# Reading an antibody interface on 5-hydroxyisourate hydrolase

A patch of strands, flanked by loops and a helix, is the surface this antibody Fv covers on 5-hydroxyisourate hydrolase from Orchesella cincta. Every structure and outcome here is a model's prediction, plausible but untested by experiment.

Target: MASNPLTSHVLDTATGKPAVGIPVTLSKFENDVWRQISRKWAFQDTANRLRWTGWKSDIIEEFTPSKYKLTFETLAYYEGRGEKTFYPYIDVIFEIERSEEHYHVPILLSAYGYSTYRGS

Starting binder: VH: QVQLVQSGAEVKKPGASVKVSCKASGYIYSGAYIHWVRQAPGQGLEWIGEFLKSRGLPNYNEKFKSKATMTVDTSTNTAYMELSSLRSEDTAVYYCASSGYGPDGGLFDYWGQGTLVTVSS VL: DIQMTQSPSSLSASVGDRVTITCSASSSVDDLYWYQQKPGKAPKLLIYDASTLQSGVPSRFSGSGSGTDYTFTISSLQPEDIATYYCQQTKVPPQTFGQGTKVEIK

In silico complex, binder last:
């Protein structure tokens, strides 16, 4: 079992570099509402993946099979660069069935497009 | 480099309102959160809420939801907090703070000097 | 709401002493900050993410812990360390502070 069951990163595809300084919120779907369970910032390069260090043994009890959402506050990144973007923010919603596995849920970001995938 | 300068002390009667300003001098990264925190005399720190600058998105402590209103004027780089229906227990120093990670990946944490609001009859 | 409880509420120590402050959360947190506040001044961030020193903070300050139990240590107390220290959790709104620990010199 990995000590960091969930990881992410934000890669700026126009520069090939991490999009540093983006707030990223993790929410869990419970009782018909999204409940925030963590907030971190994307501040690592791609060689050194962003890890939610608070998702160790204490977070594993929160990290049960459920629906989850990562919210990437990407507008802040582009405004800091003096650029416009099509996206005020990006939500990535996913469902976890086996909470003992490791999940990597990054975004590949540009000002007017993004993609995401499930990695490991 | 970045300074948060707050408006001056206020003396108010119960039932009045007050609006505290917090002007940033220098650069504040747009991904920053603006926080409001209060400290009653001789007491600890109490979080009022936060405002995500880039989206204009407030998030209030439920205790203060009907008391406080947070806004930001982006053209003047000034955050505001209005407190309504003041009572004597609202007497406190009110701080604004800005925190986040800049484009260079460094953590920043800036605090205003505080604004004393005194509520007395 | 996540309640943060600091211990002790105050302490008195000599210059050079090791000082330890604890912060206990009512439920697990994953992002814990430690602040120093001197009289009449705004709080100053010393430690974030439980154990990472803010830039410019002397190495005599340290933090450790995870889950519900966190520790802040001053390895060799200096006269300028007279202050009140606060922990803060930022995981789930409302963000909450410990009640503070006042540190004085004997």
């Amino acid at each position: 079992m990995a000590s960091n069951p969930l990881t992410s990163h934000v890669l700026d595809t126009a520069t090939g570099k991490p999009a540093v300084g983006i707030p990223v919120t993790l929410s869990k779907f419970e009782n018909d509402v999204w409940r925030q369970i963590s907030r971190k910032w994307a501040f690592q390069d791609t060689a050194n993946r962003l890890r939610w260090t608070g998702w160790k043994s204490d977070i594993i009890e929160e990290f049960t099979p459920s629906k989850y959402k990562l919210t990437f506050e990407t507008l802040a990144y582009y405004e800091g660069r003096g650029e416009k973007t099509f996206y005020p923010y990006i939500d990535v919603i996913f469902e976890i069935e086996r909470s003992e596995e490791h999940y990597h849920v990054p975004i590949l970001l540009s000002a007017y497009g993004y993609s995401t995938y499930r990695g490991s | 480099q970045v300074q948060l300068v707050q408006s001056g002390a206020e003396v108010k009667k119960p039932g009045a309102s007050v609006k505290v300003s917090c002007k940033a001098s220098g650069y504040i990264y747009s991904g920053a959160y603006i926080h409001w925190v209060r400290q009653a005399p001789g007491q600890g720190l109490e979080w009022i809420g936060e405002f995500l600058k880039s989206r204009g998105l407030p998030n209030y402590n439920e205790k203060f939801k009907s008391k406080a209103t947070m806004t930001v004027d982006t053209s003047t780089n000034t955050a505001y907090m209005e407190l309504s229906s003041l009572r004597s227990e609202d007497t406190a120093v009110y701080y604004c703070a800005s925190s986040g990670y800049g484009p260079d990946g460094g953590l920043f944490d800036y605090w205003g000097q505080g604004t004393l609001v005194t509520v007395s009859s | 709401d996540i309640q943060m409880t600091q211990s002790p509420s105050s302490l008195s120590a000599s210059v050079g002493d090791r000082v330890t402050i604890t912060c206990s959360a009512s439920s697990s947190v994953d992002d814990l900050y430690w602040y120093q506040q001197k009289p009449g001044k705004a709080p100053k961030l010393l430690i974030y993410d439980a154990s990472t020193l803010q830039s410019g903070v002397p190495s005599r300050f340290s933090g450790s812990g995870s889950g519900t139990d966190y520790t802040f240590t001053i390895s060799s107390l200096q006269p300028e360390d007279i202050a009140t220290y606060y922990c803060q959790q930022t995981k789930v709104p409302p963000q909450t502070f410990g009640q503070g620990t006042k540190v004085e010199i004997k």

Binder residues are marked HC (heavy chain) or LC (light chain), and unmarked residues belong to the target. Numbering is sequential along each chain. Each mutant is made from, and compared with, the best design so far, called the incumbent.

## HC Tyr27 to Phe

Does HC Tyr27 to Phe make this a better binder? No, it is predicted to be no different. The CDR-H1 tyrosine only grazes Gly80, and phenylalanine makes no lasting contact. LC Lys91 also slips off Ile37. The hydroxyl seems dispensable, and the starting design remains the incumbent.

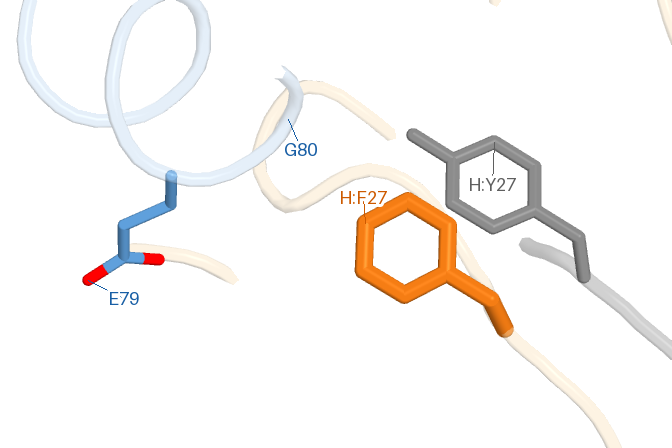
HC Tyr27 to Phe near Glu79 and Gly80, with the old side chain gray, the new one orange and the target's residues blue. Each close-up shows one of several predicted models, with close polar atoms joined by dashes; the description keeps to bonds found in a majority of the models.

## LC Asp30 to Ile

After LC Asp30 to Ile, does the binder attach better than before? No, it is expected to attach less well. The CDR-L1 aspartate hydrogen-bonds to Ser38 and rests against Gly54 and Ile59. Isoleucine keeps only the Ile59 contact, and the backbone hydrogen bond between LC Lys91 and Gln36 disappears. This spot probably needs a polar partner, so the aspartate stays.

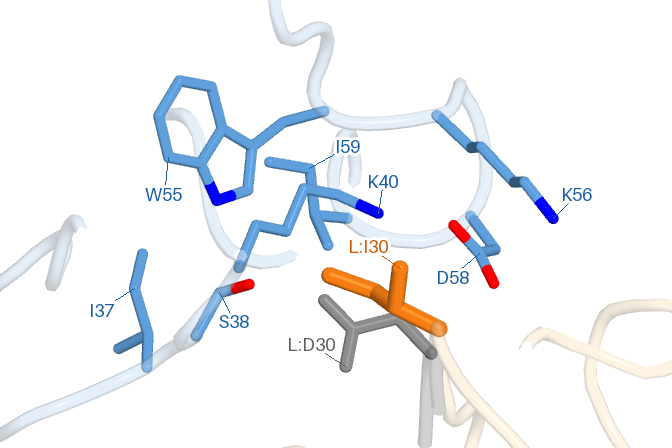
LC Asp30 to Ile, with Ser38, Lys40 and Ile59 nearby.

## HC Ser54 to Glu, HC Tyr101 to Trp and LC Asp30 to Tyr

Would you keep this triple mutant or drop it? Drop it; predicted binding suffers greatly. In the incumbent, HC Ser54 in CDR-H2 meets Ala76, HC Tyr101 in CDR-H3 lies against Trp41 and Phe43, and LC Asp30 bonds to Ser38. The mutant cannot be placed reliably on the target. All three replacements are larger, so crowding is plausible, but none can be singled out.

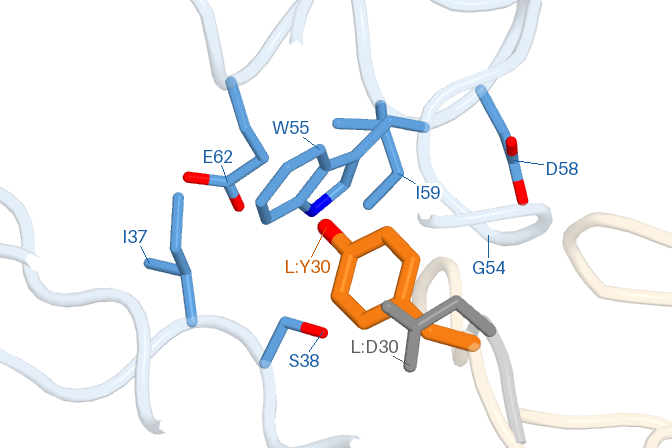
LC Asp30 to Tyr near Ser38, Gly54 and Ile59, with the mutant laid onto the earlier design's pose.

## HC Leu107 to Phe

Would the binder bind better or worse after HC Leu107 to Phe? Better, the model predicts. The CDR-H3 leucine has no stable contact, whereas phenylalanine just reaches Trp41. HC Ser54 gains Leu75 and HC Tyr101 gains Gly21, although HC Ser30 loses its hydrogen bond to the Ala76 backbone. The ring may help seat the loop as well as meet the tryptophan. This mutant becomes the incumbent.

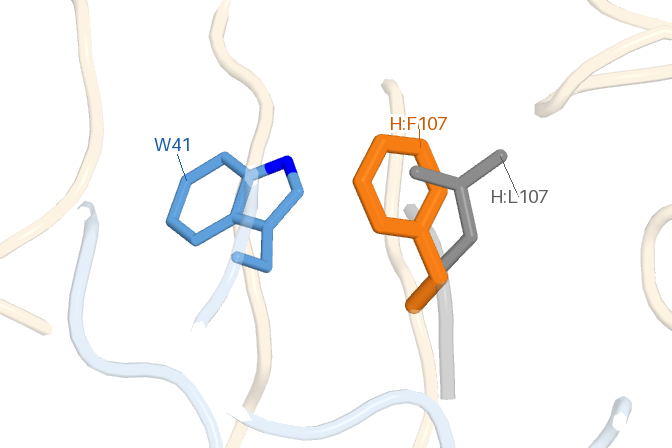
HC Leu107 to Phe beside Trp41.

## HC Gly31 to Tyr, HC Arg55 to Phe and HC Pro103 to Tyr

Does this mutant gain or lose affinity? It loses a great deal of predicted affinity and is discarded. Beforehand, HC Gly31 and HC Pro103 skim the helix at Ala76 and Gly80, while HC Arg55 forms a salt bridge with Glu73 and leans on Tyr89. With three new rings, no dependable binding arrangement emerges. The missing positive charge, added bulk or altered loop shapes could each be responsible.

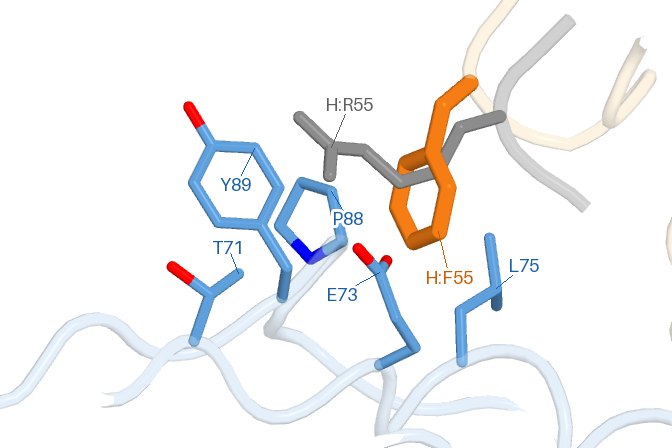
HC Arg55 to Phe near Glu73 and Tyr89, with the mutant laid onto the earlier design's pose.

## HC Tyr101 to Ser and HC Gly105 to Asp

Do these CDR-H3 substitutions make a better binder? No, a worse one by prediction, so neither is kept. HC Tyr101 covers Val20, Gly21, Trp41 and Gln44, but serine merely brushes the first two. HC Asp105 loses the glycine's faint touch on Val20, and HC Ala32 picks up Pro23. Losing the broad ring is the likeliest cause, though the aspartate may contribute.

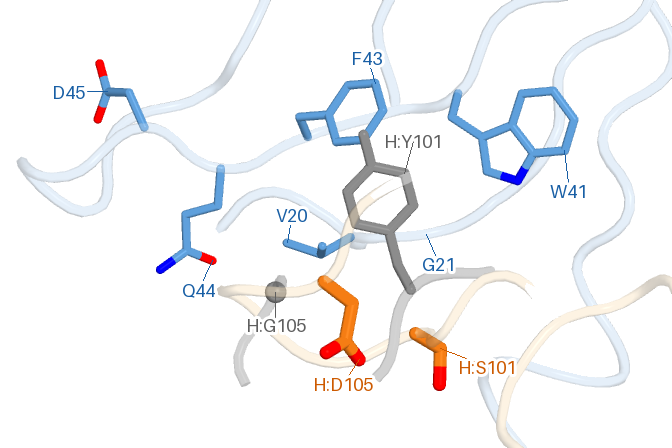
HC Tyr101 to Ser and HC Gly105 to Asp, with Val20, Gly21, Trp41 and Gln44.

## LC Val92 to Ile and LC Pro93 to Phe

With this CDR-L3 pair, does the binder attach better than before? Yes, it is modelled to attach better, and both substitutions carry forward. The proline meets only Gln36, while phenylalanine lies along the strand from Gln36 to Arg39 and makes a backbone-to-backbone hydrogen bond with Ile37. Unlike proline, it has a backbone NH to offer. The isoleucine only skims Ile37 and Ser38, where valine sat against Gln36 and Ile37.

The pose shifts, and LC Lys91 moves its backbone hydrogen bond from Gln36 to Ser38. HC Tyr29 reaches Ala76 and HC Asn59 reaches Gln36, while the recent Leu75 and Gly21 contacts lapse. A closer fit along the strand probably explains the pair's gain.

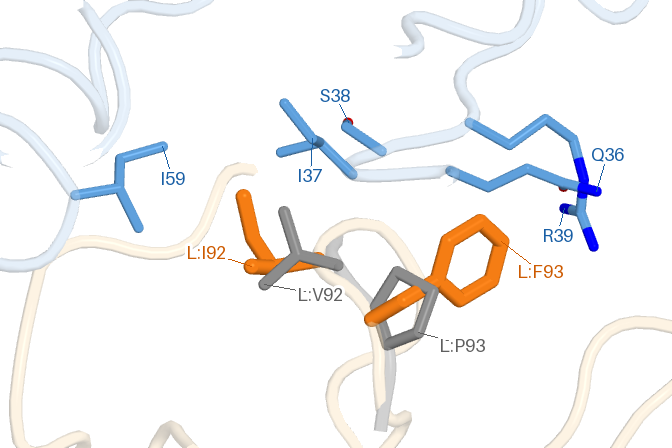
LC Pro93 to Phe and LC Val92 to Ile along Gln36 to Arg39, with the old binder laid onto the new pose.

## HC Glu50 to Trp, LC Asp30 to Tyr and LC Phe93 to Tyr

Would you keep this mutant or drop it? Drop it; computed binding falls sharply. In the incumbent, HC Glu50 forms a salt bridge with Arg39, LC Asp30 now forms one with Lys40, and LC Phe93 lines the strand. The mutant's position is too uncertain to read contacts from. Replacing both acids with rings plausibly leaves the two positive charges poorly served, although the hydroxyl on LC Tyr93 could also interfere.

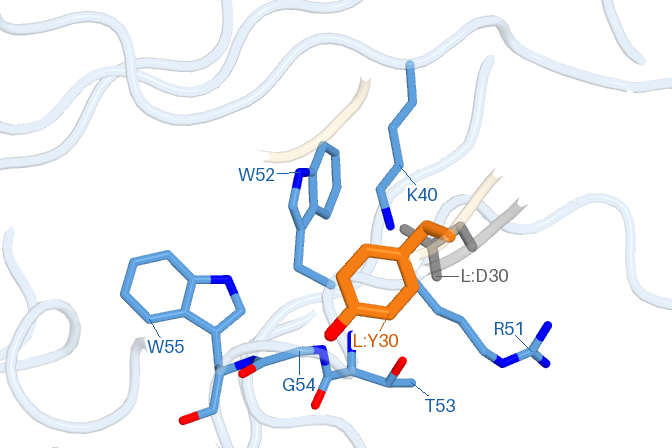
LC Asp30 to Tyr near Lys40 and Thr53, with the mutant laid onto the earlier design's pose.

## HC Ser99 to Glu, HC Tyr101 to Phe and LC Lys91 to Asp

Would the binder bind better or worse after these three substitutions? Better, by prediction, and this mutant becomes the incumbent. HC Ser99 in CDR-H3 has no regular partner, but glutamate forms a salt bridge with Arg39 and both touches and hydrogen-bonds to Trp41. HC Phe101 keeps Trp41 and Phe43 and adds Gly21.

LC Lys91 lies against Lys40, a like charge. Aspartate makes a salt bridge there instead, keeps the backbone bonds to Ser38 and Arg39, and adds another hydrogen bond to Ser38. Elsewhere, HC Phe107 settles against Trp41 and LC Asp30 bonds to the Thr53 backbone, while some contacts with the helix and Gln36 fade. Better charge matching is the likely benefit, though no substitution is isolated.

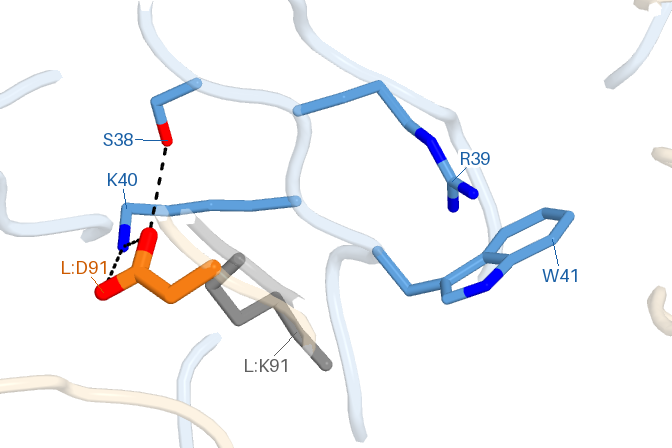
LC Lys91 to Asp beside Ser38, Arg39, Lys40 and Trp41.

## HC Gly31 to Ser and LC Tyr33 to Asn

Does this pair gain or lose affinity? Neither; predicted affinity is about unchanged. HC Ser31 sits against Ala76, which glycine only grazes, and HC Ser54 also meets that residue. In CDR-L1, asparagine gives up the tyrosine's contact with Phe43. The effects may cancel or may both be small. The incumbent stands.

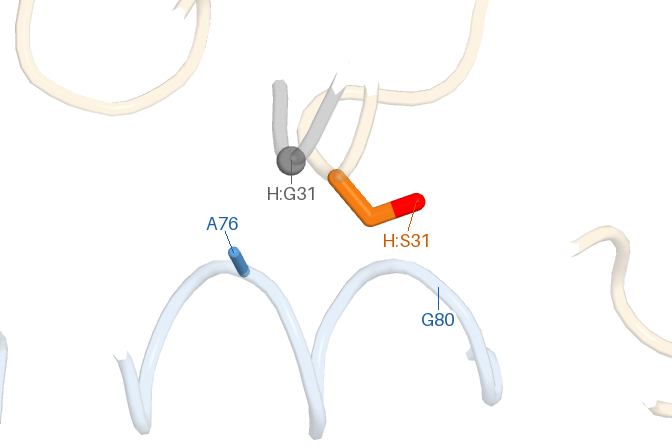
HC Gly31 to Ser near Ala76 and Gly80.

## LC Asp91 to Asn and LC Ile92 to Val

Do these substitutions make a better binder? No, the model predicts a worse one, and neither is kept. Asparagine preserves the backbone bonds but loses the Lys40 salt bridge and the extra hydrogen bond to Ser38. Valine brushes Ile37, as isoleucine does, but no longer Ser38. Since asparagine nearly matches aspartate in shape, the lost charge is the probable cause, though valine may share the blame.

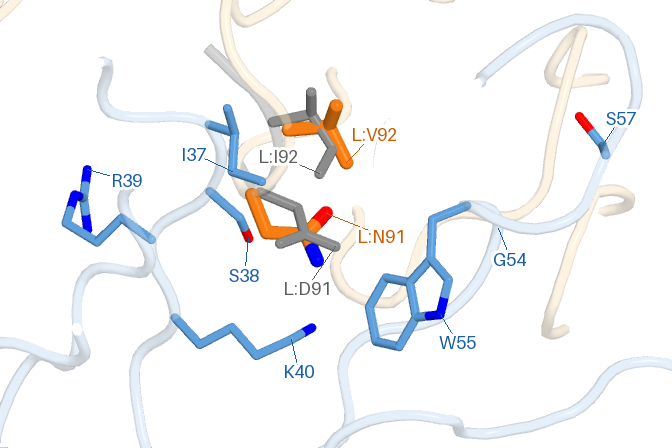
LC Asp91 to Asn and LC Ile92 to Val, with Ile37, Ser38, Arg39 and Lys40.

## HC Ser30 to Thr, HC Pro58 to Ala and LC Gln95 to Trp

Does this mutant attach better than the incumbent? No, it is expected to attach about as before, and is set aside. Threonine keeps the serine's hydrogen bond to Glu79, and HC position 58 stays clear of the target. Tryptophan in CDR-L3 rests against Arg39, which glutamine only skims, and HC Ser54 regains Leu75. The contacts do not explain why this brings no gain.

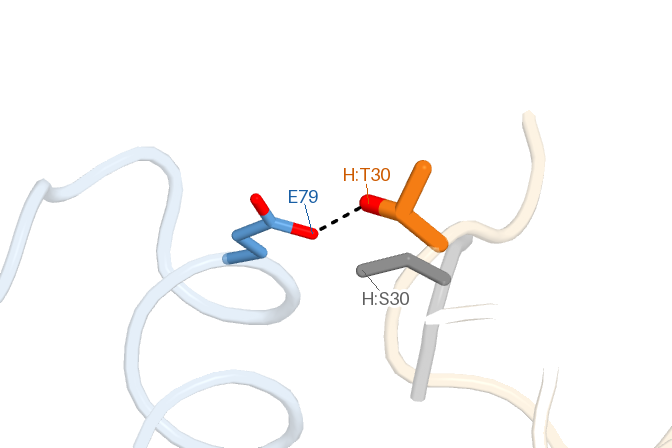
HC Ser30 to Thr beside Glu79.

## HC Pro103 to Ala, LC Asp31 to Glu and LC Gln95 to Trp

Would you keep this mutant or drop it? Either way; predicted binding hardly shifts, so the incumbent stays. Alanine grazes Gly80 just as proline does. The longer LC Glu31 touches Lys40 and Phe43 more firmly than aspartate, but forms no salt bridge. LC Trp95 again lies against Arg39, suggesting that extra surface contact here counts for little.

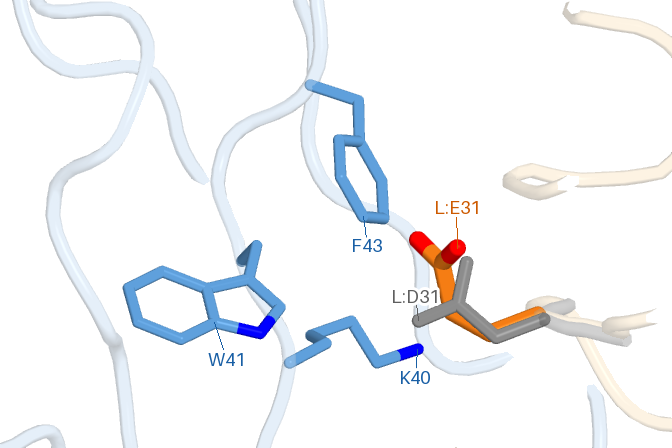
LC Asp31 to Glu near Lys40, Trp41 and Phe43.

## HC Ser30 to Ala and LC Ser28 to Asp

Would the binder bind better or worse after this pair? Neither; it is predicted to be similar, and the incumbent holds. Alanine trades the hydrogen bond to Glu79 for simple contact, while LC Asp28, like the serine, only skims Thr53 and Gly54. That hydrogen bond appears dispensable, and the added acid finds no charged partner.

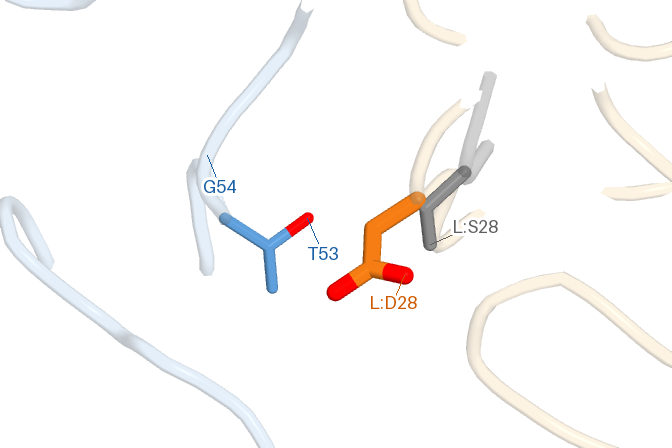
LC Ser28 to Asp near Thr53 and Gly54.

## What this target wants

The best design carries HC Glu99, HC Phe101, HC Phe107, LC Asp91, LC Ile92 and LC Phe93. It is predicted to bind far better than the starting design, with a confidently modelled interface.

Final binder: VH: QVQLVQSGAEVKKPGASVKVSCKASGYIYSGAYIHWVRQAPGQGLEWIGEFLKSRGLPNYNEKFKSKATMTVDTSTNTAYMELSSLRSEDTAVYYCASEGFGPDGGFFDYWGQGTLVTVSS VL: DIQMTQSPSSLSASVGDRVTITCSASSSVDDLYWYQQKPGKAPKLLIYDASTLQSGVPSRFSGSGSGTDYTFTISSLQPEDIATYYCQQTDIFPQTFGQGTKVEIK

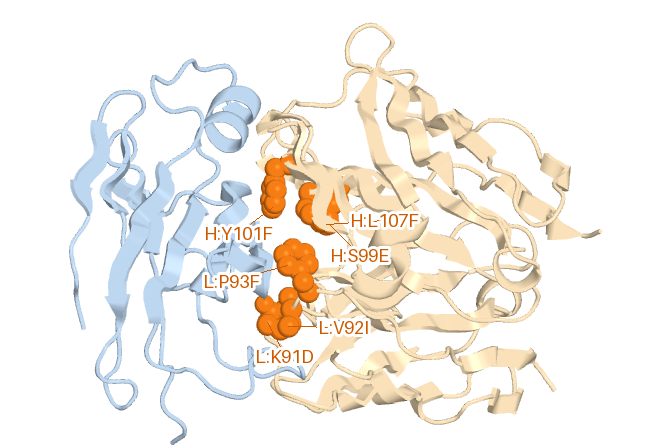
The final complex, with the target pale blue, the binder pale orange and side chains that differ from the start as orange spheres.

The predictions favor acids placed directly against the strand's positive charges: HC Glu50 and HC Glu99 at Arg39, and LC Asp30 and LC Asp91 at Lys40. On the other side, HC Arg55 supplies the opposite charge for Glu73. They also favor aromatic rings at HC positions 101 and 107 against Trp41 and Phe43, and LC Phe93 along Gln36 to Arg39, where CDR-L3 pairs with the target's backbone.

Peripheral positions such as HC 27, HC 30 and LC 28 appear tolerant but offer little in the substitutions tried. The predictions argue against a hydrophobic residue at LC 30 and, less directly, against neutralizing LC Asp91, shrinking the ring at HC 101, or adding several bulky side chains at the expense of polar contacts.